Designing a minibinder against the repressor AcnR

The residue to watch on this target is an arginine near its start, sitting on a helix among several other arginines. In the starting design, two acidic side chains from the binder reach it at once. Around it lie more positive charge, a few glutamines and, further along the surface, a greasier patch with a proline and a small glycine-and-serine stretch.

The target is AcnR, a helix-turn-helix repressor from Actinomycetes, the kind of protein that sits on DNA and keeps genes switched off. The binder is a 66-residue minibinder made of four helices. Nothing here has been tested at the bench: the structures are computed, and so is every verdict on binding.

Target sequence: MSSPTPERKGQRTRQRILSASRRVFAEVGYEKATIRGIAAAADVDKSSVIQYFGSKSNLFREAVSWTIPVEELTMPNPAETAENYLRGLLSGWAAEPNGPMAVLLRNSMTSEDALELLREQVTDHAVSSVAATIEQPDARLRAALLSAVLMGIASQRYLLQMPDLAAASDDEIVALMSPLLTALISGENA

Starting binder: MTPFETILAIFFGGDADIAAKYDFDELEALFDATDISKLTIDEKYPYLFARAQNRQNVALYEEARQ

The two are predicted to dock like this:
Amino acid sequence: MSSPTPERKGQRTRQRILSASRRVFAEVGYEKATIRGIAAAADVDKSSVIQYFGSKSNLFREAVSWTIPVEELTMPNPAETAENYLRGLLSGWAAEPNGPMAVLLRNSMTSEDALELLREQVTDHAVSSVAATIEQPDARLRAALLSAVLMGIASQRYLLQMPDLAAASDDEIVALMSPLLTALISGENA
Amino acid sequence: MTPFETILAIFFGGDADIAAKYDFDELEALFDATDISKLTIDEKYPYLFARAQNRQNVALYEEARQ
Repeated sequence: MSSPTPERKGQRTRQRILSASRRVFAEVGYEKATIRGIAAAADVDKSSVIQYFGSKSNLFREAVSWTIPVEELTMPNPAETAENYLRGLLSGWAAEPNGPMAVLLRNSMTSEDALELLREQVTDHAVSSVAATIEQPDARLRAALLSAVLMGIASQRYLLQMPDLAAASDDEIVALMSPLLTALISGENA
Repeated sequence: MTPFETILAIFFGGDADIAAKYDFDELEALFDATDISKLTIDEKYPYLFARAQNRQNVALYEEARQ
């Protein structure tokens, strides 16, 4: 491994803080988390956390934001696109139940800062990026409905643990929902 | 640990000690070293989301420096 430059060392320290903060926010929530507690979890000085992120709010924003890889999920066949969105959602939550999306959704129920960030994440990032890939009239409304369905499934299955959705397999959910989401992405109004 | 297992530890596991071993170029190398064609369906989508997240992290870092 090459010797790190000051900038590369700064990137590594930033990554350490970011990773530790995500765990802290998942464990104690945004309101109870402190810069001191995050610094301790990251094994860095409190001044380093402030230096790289400025505030708990900025750090939280970066720790729990997610990006949808729309180019990789979008396929020429819209049924494949629908399945990619469904499986991407289900696999992401299954791989890390306390991942960025789950942590943000939970905190939005008790924190105005988290709720504002959730609105921004959904409206300015998720809906906009998905809408850019939809070649139909009403692309933003179609993307917003897709997001609403996906968030509804994820929140009820993983966050609220509603019995029917928690018990259903990924394959059962994909089989029933894929035709509906395909129609949203590419369907003509019948 | 495989490159993919390292990616999961960093982006989903919250492992600060592992995360501190990688700058942005080294993280991209982990993604490049992971053969997507050999990932299961349950692994493929976490990989894609983590890579998108990493690229967003780089963009946010560059914004903060300006």

That arginine is the target's R12, held by the binder's D23 and E26. D23 also pairs with the target's R8, and D17 pairs with R16. On the binder's long last helix, Y45 sits among L73, N84, R87, G88 and S91, F49 lies against P69 and G88, and Y61 covers Q11 and R14. Near the end of that helix, R65 pairs with the target's E7. This is the first incumbent, and each design below is compared with the best one so far.

Can you tell me whether L27P plus R65K, one swap on helix 3 and one near the end of helix 4, improves or worsens binding to the target? Worsens it, by a wide margin, in the model's prediction. L27 only grazes the target's Q15, while R65 holds E7 through a salt bridge. With both swaps in, the model no longer settles on a reliable placement, so the new contacts can't be read. Lysine keeps the positive charge, so a likelier suspect is proline, which tends to disrupt helices, but the pair was never separated. The incumbent stays.

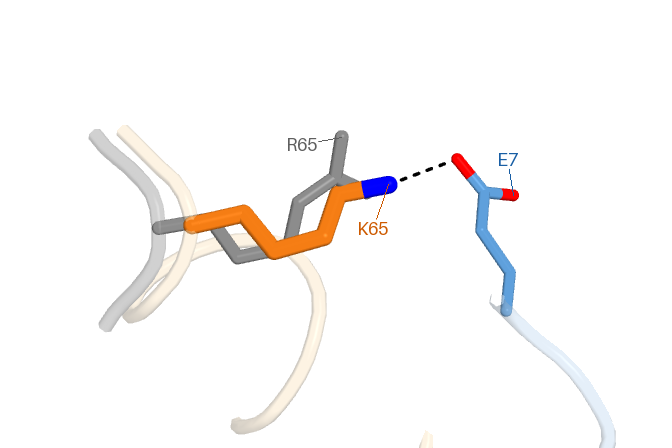
Close-up of R65K, with the old side chain in gray, the new one in orange and the target's E7 in blue. Only one of the repeated predictions is pictured each time, with dashes for its possible hydrogen bonds; some don't hold up in repeat predictions, and the text doesn't count them.

If A20E went into helix 2 of the binder, would the complex with the target be more or less stable? Less stable, the model predicts. A20 rests on the target's R16. E20 touches both R12 and R16 and forms a salt bridge with R16, which sounds like a gain. Elsewhere, P46 loses its contact with A95. Perhaps the larger side chain costs more in fit than its charge returns, though the contacts don't prove it. The incumbent stays.

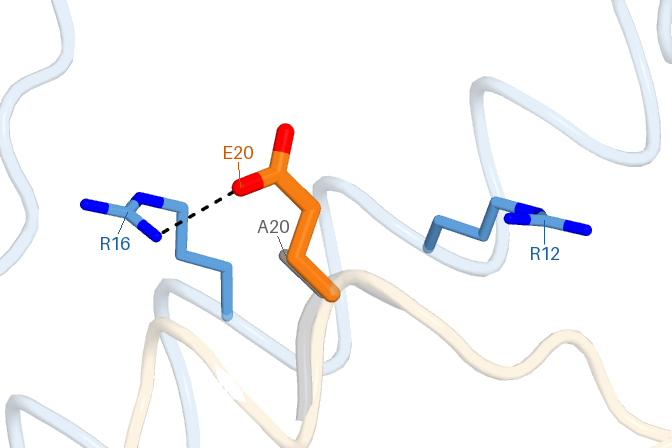
Close-up of A20E beside the target's R12 and R16.

Is the F49L plus A52F variant, two swaps on helix 4, an improvement over the incumbent for binding the target? No, it's a predicted step backward. F49 lies on P69 and G88, but L49 touches W66 instead. A52 touches T67 and P69, and the much larger F52 keeps only T67. Nearby, Y45 loses its hydrogen bond to N84 and its contact with R87. One reading is that the bulk added at 52 pushes its neighbors out of place, but the two swaps can't be told apart. The incumbent stays.

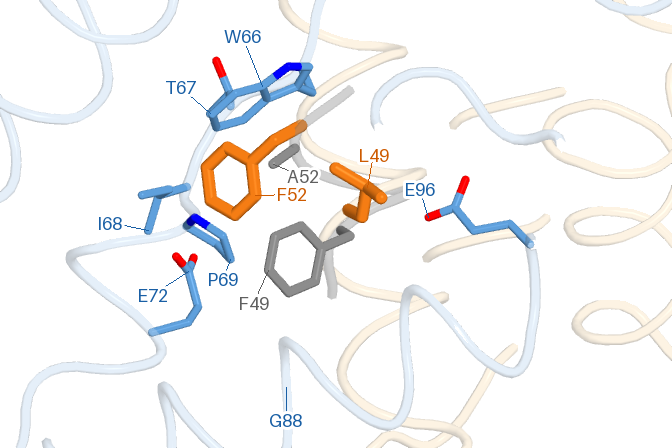
Close-up of F49L and A52F near the target's W66, T67, P69 and G88.

Up, down, or flat: predicted binding after I41E, at the start of helix 4? Flat. I41 rests on the target's R87, while E41 makes no steady contact. I10's backbone hydrogen bond to S19 disappears too. Since glutamate gains no lasting hold on the arginine, this spot probably contributes little either way. The incumbent stays.

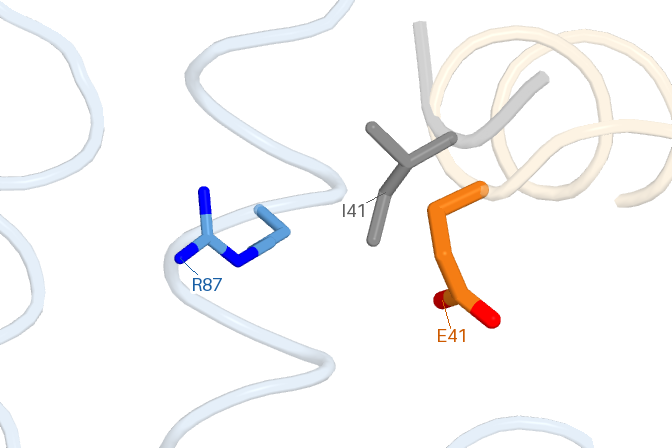
Close-up of I41E beside the target's R87.

Would A20G, back on helix 2, tighten or loosen the grip on the target? Tighten it, by the model's estimate. A20 leans on R16, and G20 comes only lightly near R12 and R16. So the design is favored despite a thinner contact, even though glycine usually makes helices less steady. Extra room beside the arginines may be what helps, but that is an inference. G20 is carried forward in the new incumbent.

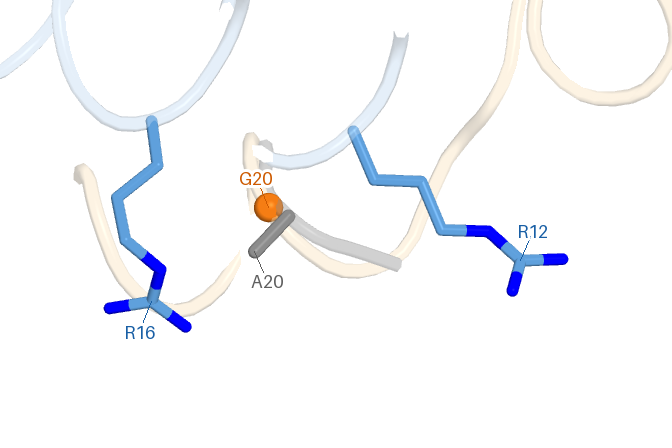
Close-up of A20G beside the target's R12 and R16.

Can you tell me whether A16R, near the start of helix 2, improves or worsens binding to the target? Worsens it, according to the prediction. A16 nestles against R16 and A20 of the target. R16 on the binder instead ends up near the target's R23, positive beside positive. D17 loses its salt bridge with the target's R16 and E26 loses one with R8, while D25 gains one with R8. Repulsion between like charges is the plainest explanation. The incumbent keeps A16.

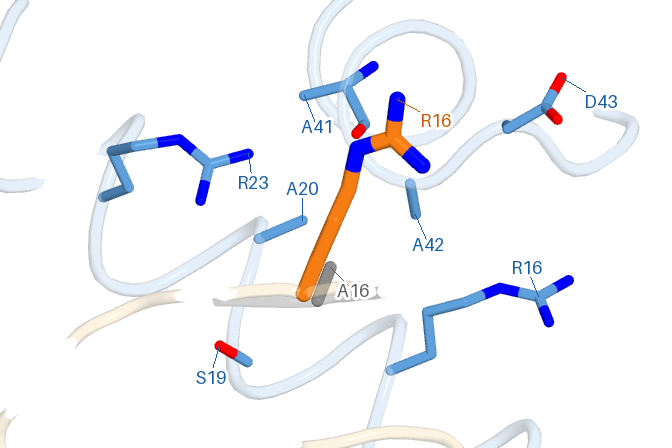
Close-up of A16R near the target's R16, A20 and R23.

If L27H, F49Y and Y61W went into the binder together, would the complex with the target be more or less stable? More stable, the model predicts. H27 grazes Q15 just as L27 did, and Y49 keeps F49's contacts with P69 and G88. The visible change is at 61. Y61 touches Q11 and R14 and hydrogen-bonds to the backbone of E7, while W61 lies against E7, G10, Q11, R14 and Y52. A salt bridge from E26 to R8 is lost. Tryptophan's larger aromatic surface is a reasonable explanation, though the three swaps came as a set. All three are carried forward.

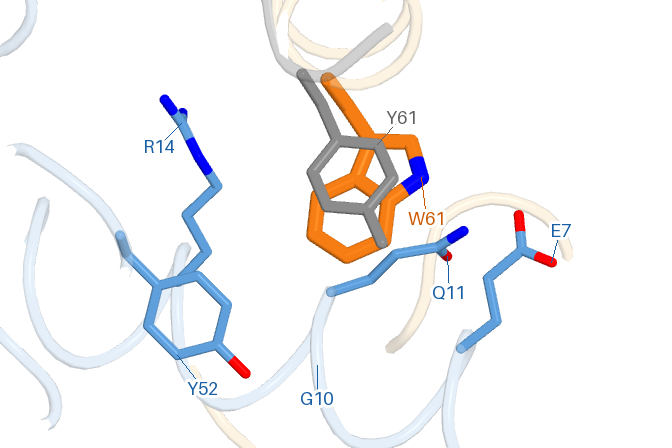
Close-up of Y61W among the target's E7, G10, Q11, R14 and Y52.

Is the F12Y plus P46L variant, with one swap on helix 1 and one on helix 4, an improvement over the incumbent for binding the target? Yes, a predicted improvement. The direct contacts hardly change: Y12 still lies against E96, and L46 still covers S91 and A95. The addition is next door, where D42 gains a hydrogen bond to S91. Leucine generally suits a helix better than proline, which may let this stretch settle, but neither swap was tried alone. Both join the incumbent.

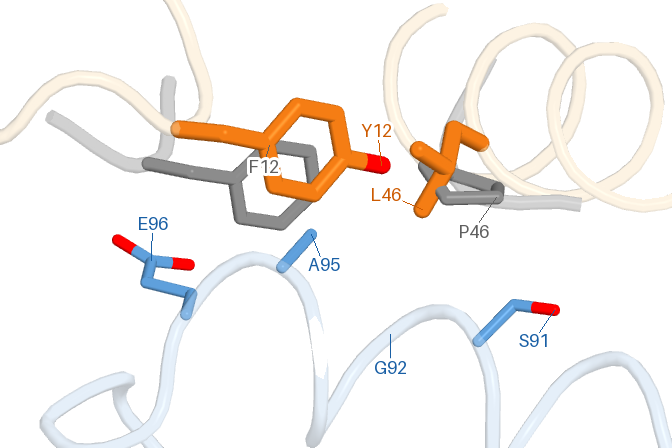
Close-up of P46L and F12Y near the target's S91, A95 and E96.

Up, down, or flat: predicted binding after G20A plus Y49F, which put the starting residues back at both positions? Down. A20 leans on R16 again, and K21 gains a backbone hydrogen bond to R12. F49 touches P69, L73 and G88 exactly as Y49 did. More contact at 20 again fails to help, in keeping with the earlier preference for glycine. How much the lost tyrosine hydroxyl matters can't be separated out. The incumbent keeps G20 and Y49.

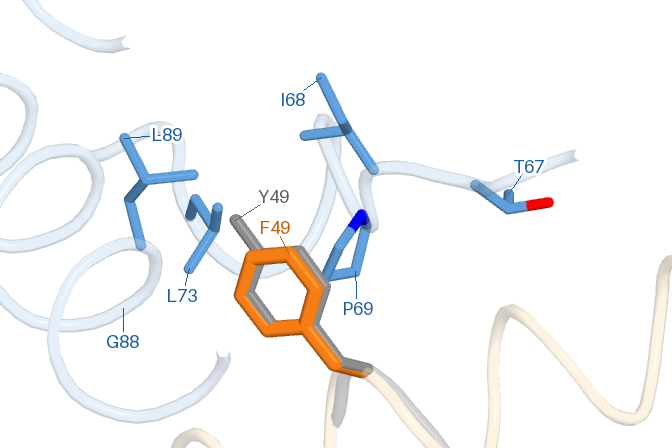
Close-up of Y49F near the target's P69, L73 and G88.

Would Y22L, L48F and Y49F together tighten or loosen the grip on the target? Loosen it, and badly, in the model's view. The direct contacts look almost untouched: L22 grazes R12 as Y22 did, F48 still meets P69 and E72, and F49 still meets P69, L73 and G88. G14 even gains a backbone hydrogen bond to S19. What goes missing is the salt bridge from R55 to E72, perhaps because the bulkier F48 crowds that glutamate. That alone hardly accounts for so large a drop. The incumbent stays.

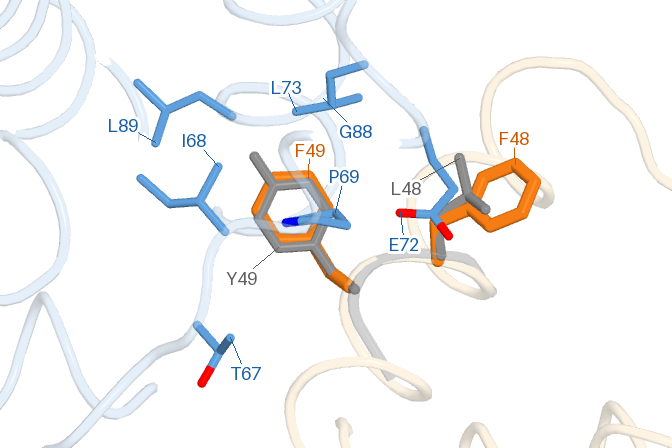
Close-up of Y49F and L48F near the target's P69, E72, L73 and G88.

Can you tell me whether Y49V plus W61Y, both on helix 4, improves or worsens binding to the target? Worsens it, the model predicts. V49 keeps P69 but loses L73 and G88. Y61 regains its hydrogen bond to the backbone of E7, yet gives up G10 and Y52. D42 also loses its hydrogen bond to S91. Both new side chains are smaller and cover less of the target, which fits the result without saying which matters more. The incumbent keeps Y49 and W61.

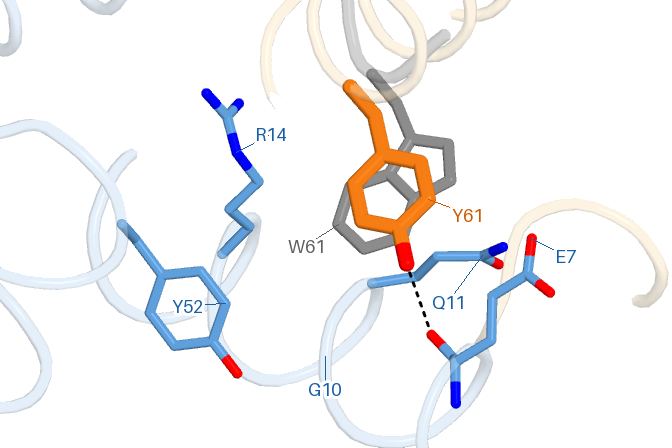
Close-up of W61Y among the target's E7, G10, Q11, R14 and Y52.

If G20D, D42S and Y49M went into the binder, would the complex with the target be more or less stable? Much less stable, by prediction. D20 forms a salt bridge with R16 and a backbone hydrogen bond to R12, but D17 loses its own salt bridge with R16 and A16 loses its contacts with R16 and A20. S42 merely grazes R87 and S91, and M49 keeps P69 alone. The new acid seems to replace an existing charge pair rather than add one. The blame can't be divided among the three, and the incumbent stays.

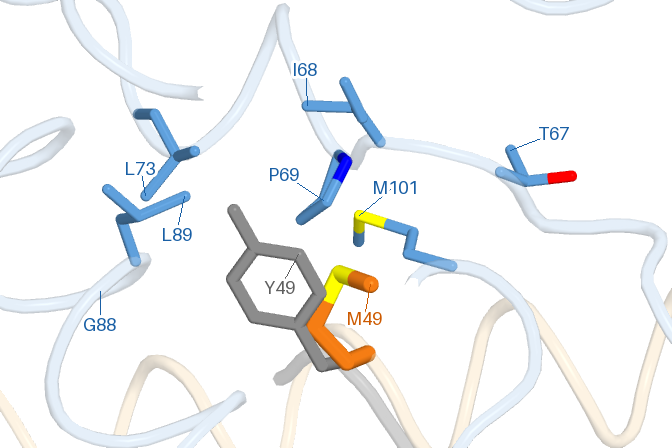
Close-up of Y49M near the target's P69, L73 and G88.

Is the D42S variant, this time on its own, an improvement over the incumbent for binding the target? No, it's predicted to be on par. D42 hydrogen-bonds to S91 and touches it, but also sits near the target's D170, negative beside negative. S42 keeps the hydrogen bond without the charge, and W61 gains one to E7. Losing some contact while easing the repulsion may roughly cancel out. The incumbent keeps D42.

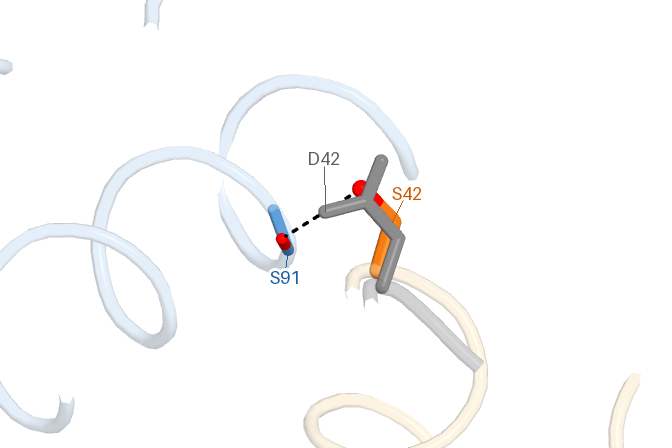
Close-up of D42S beside the target's S91.

Up, down, or flat: predicted binding after D23E, in the loop before helix 3? Down, and steeply. D23 pairs with R8 and R12 and also touches Q11. E23 keeps both salt bridges but loses Q11. Glutamate is the same charge on a longer side chain, so the fit in this loop may be too exact for it. The contacts alone don't explain a fall this large. The incumbent keeps D23.

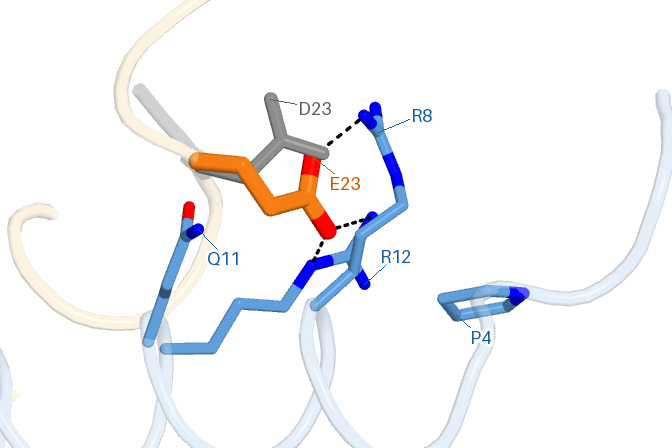
Close-up of D23E near the target's R8, Q11 and R12.

Would D23Y plus L60I tighten or loosen the grip on the target? Neither, likely; the prediction is level. Y23 gives up both salt bridges and lies against P4, R8 and R12 instead, while I60 still touches E62 as L60 did. E26 loses its salt bridge with R12, W61 loses E7 and Y52, and K21 gains a backbone hydrogen bond to R12. An aromatic ring can rest well on arginine, which may offset the missing charge. The incumbent stays.

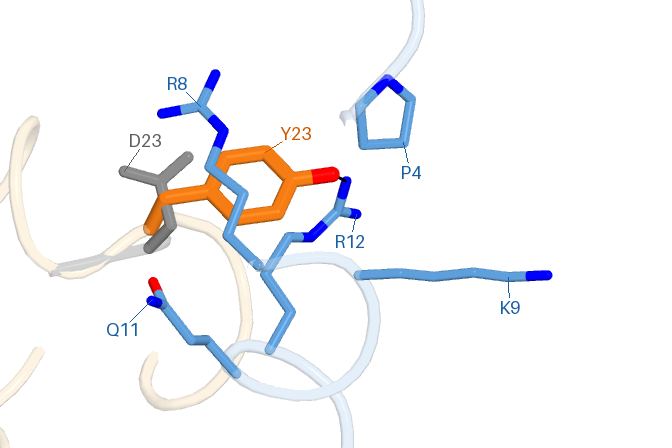
Close-up of D23Y near the target's P4, R8 and R12.

Can you tell me whether F24W plus L48Q, on helices 3 and 4, improves or worsens binding to the target? Worsens it severely, in the model's prediction. Yet W24 keeps F24's contacts with Q11 and Q15 and its backbone hydrogen bond to Q11, and Q48 still touches P69 and E72. Three hydrogen bonds even appear elsewhere, from the backbones of G14 and K21 and from Q53, while L60 loses E62. These contacts don't explain the drop. The incumbent keeps F24 and L48.

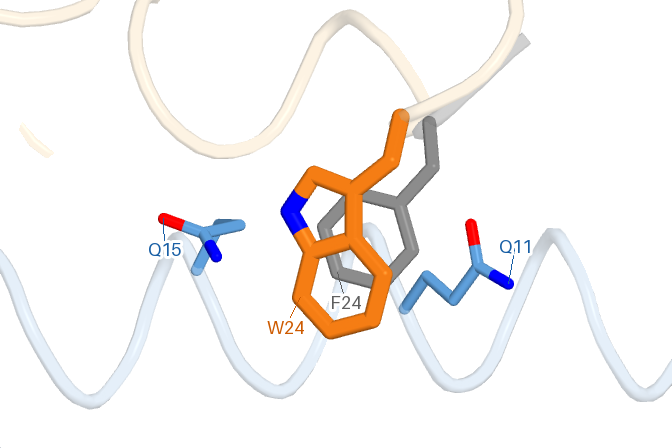
Close-up of F24W beside the target's Q11 and Q15.

If A16Y went into helix 2 of the binder, would the complex with the target be more or less stable? About equally stable, the model expects. Y16 keeps A16's contacts with R16 and A20 and adds the target's A42 and D43. The extra contact earns nothing visible, but an uncharged ring is at least tolerated where arginine was not. The incumbent keeps A16.

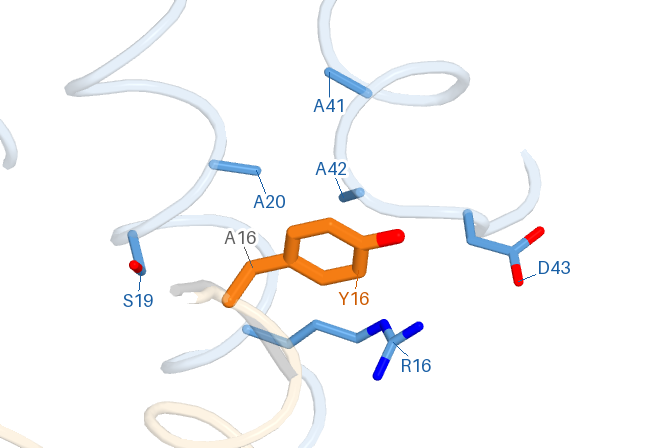
Close-up of A16Y near the target's R16, A20, A42 and D43.

That was the last design. The overall best is the one that gained F12Y and P46L, on top of A20G, L27H, F49Y and Y61W. It is predicted to be far better than the starting binder, and the model places it with confidence.

Final binder: MTPFETILAIFYGGDADIAGKYDFDEHEALFDATDISKLTIDEKYLYLYARAQNRQNVALWEEARQ

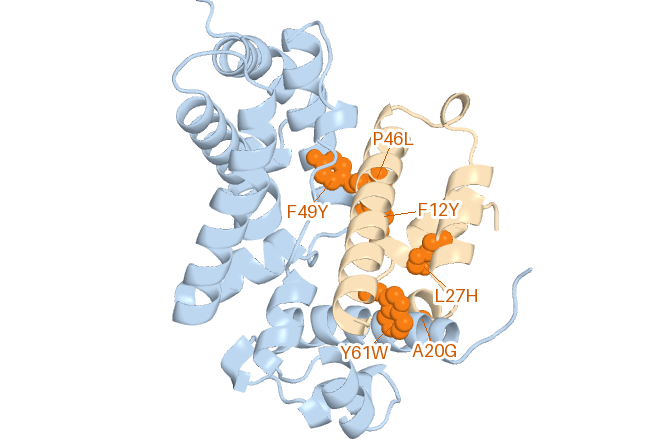
The whole final complex, with the target in pale blue, the binder in pale orange and the side chains that differ from the start as orange spheres.

So what does this target want from a binder? First, the predictions favor acids facing its arginines, but only in the right places. In the final model, D17 pairs with R16, D23 with R8 and R12, D25 with R8 and E26 with R12. D17, D25 and E26 were never swapped, so their value is inferred from contacts alone. At 23, aspartate is favored over the longer glutamate, while tyrosine held level alongside L60I. At 20, glycine is favored: alanine fared worse in both comparisons, though once with a second swap, and acids fared worse despite gaining salt bridges. At 16, small alanine or uncharged tyrosine serves, and a positive charge is best avoided.

Second, helix 4 wants broad, mostly greasy or aromatic side chains. Tryptophan at 61 lies across E7, G10, Q11, R14 and Y52, and tyrosine at 49 covers P69, L73 and G88. Every design that moved away from either one fell, but always with other swaps along, so the preference is likely rather than proven. Leucine at 48 is the safer choice over phenylalanine or glutamine, with the same caution. Leucine at 46 came in with a winning pair, and Y45, never swapped, fills the space around N84 and G88. Bulk at 52 is a risk.

Positions 41 and 42 look forgiving, so they are poor places to seek big gains. Near the end of the helix, R65 offers E7 a positive partner, though its one swap came with a proline at 27, itself best avoided in a helix. The broader lesson is that a new salt bridge or a longer list of contacts is no guarantee of a better prediction here. What the model rewards is a side chain whose size and charge both suit its spot.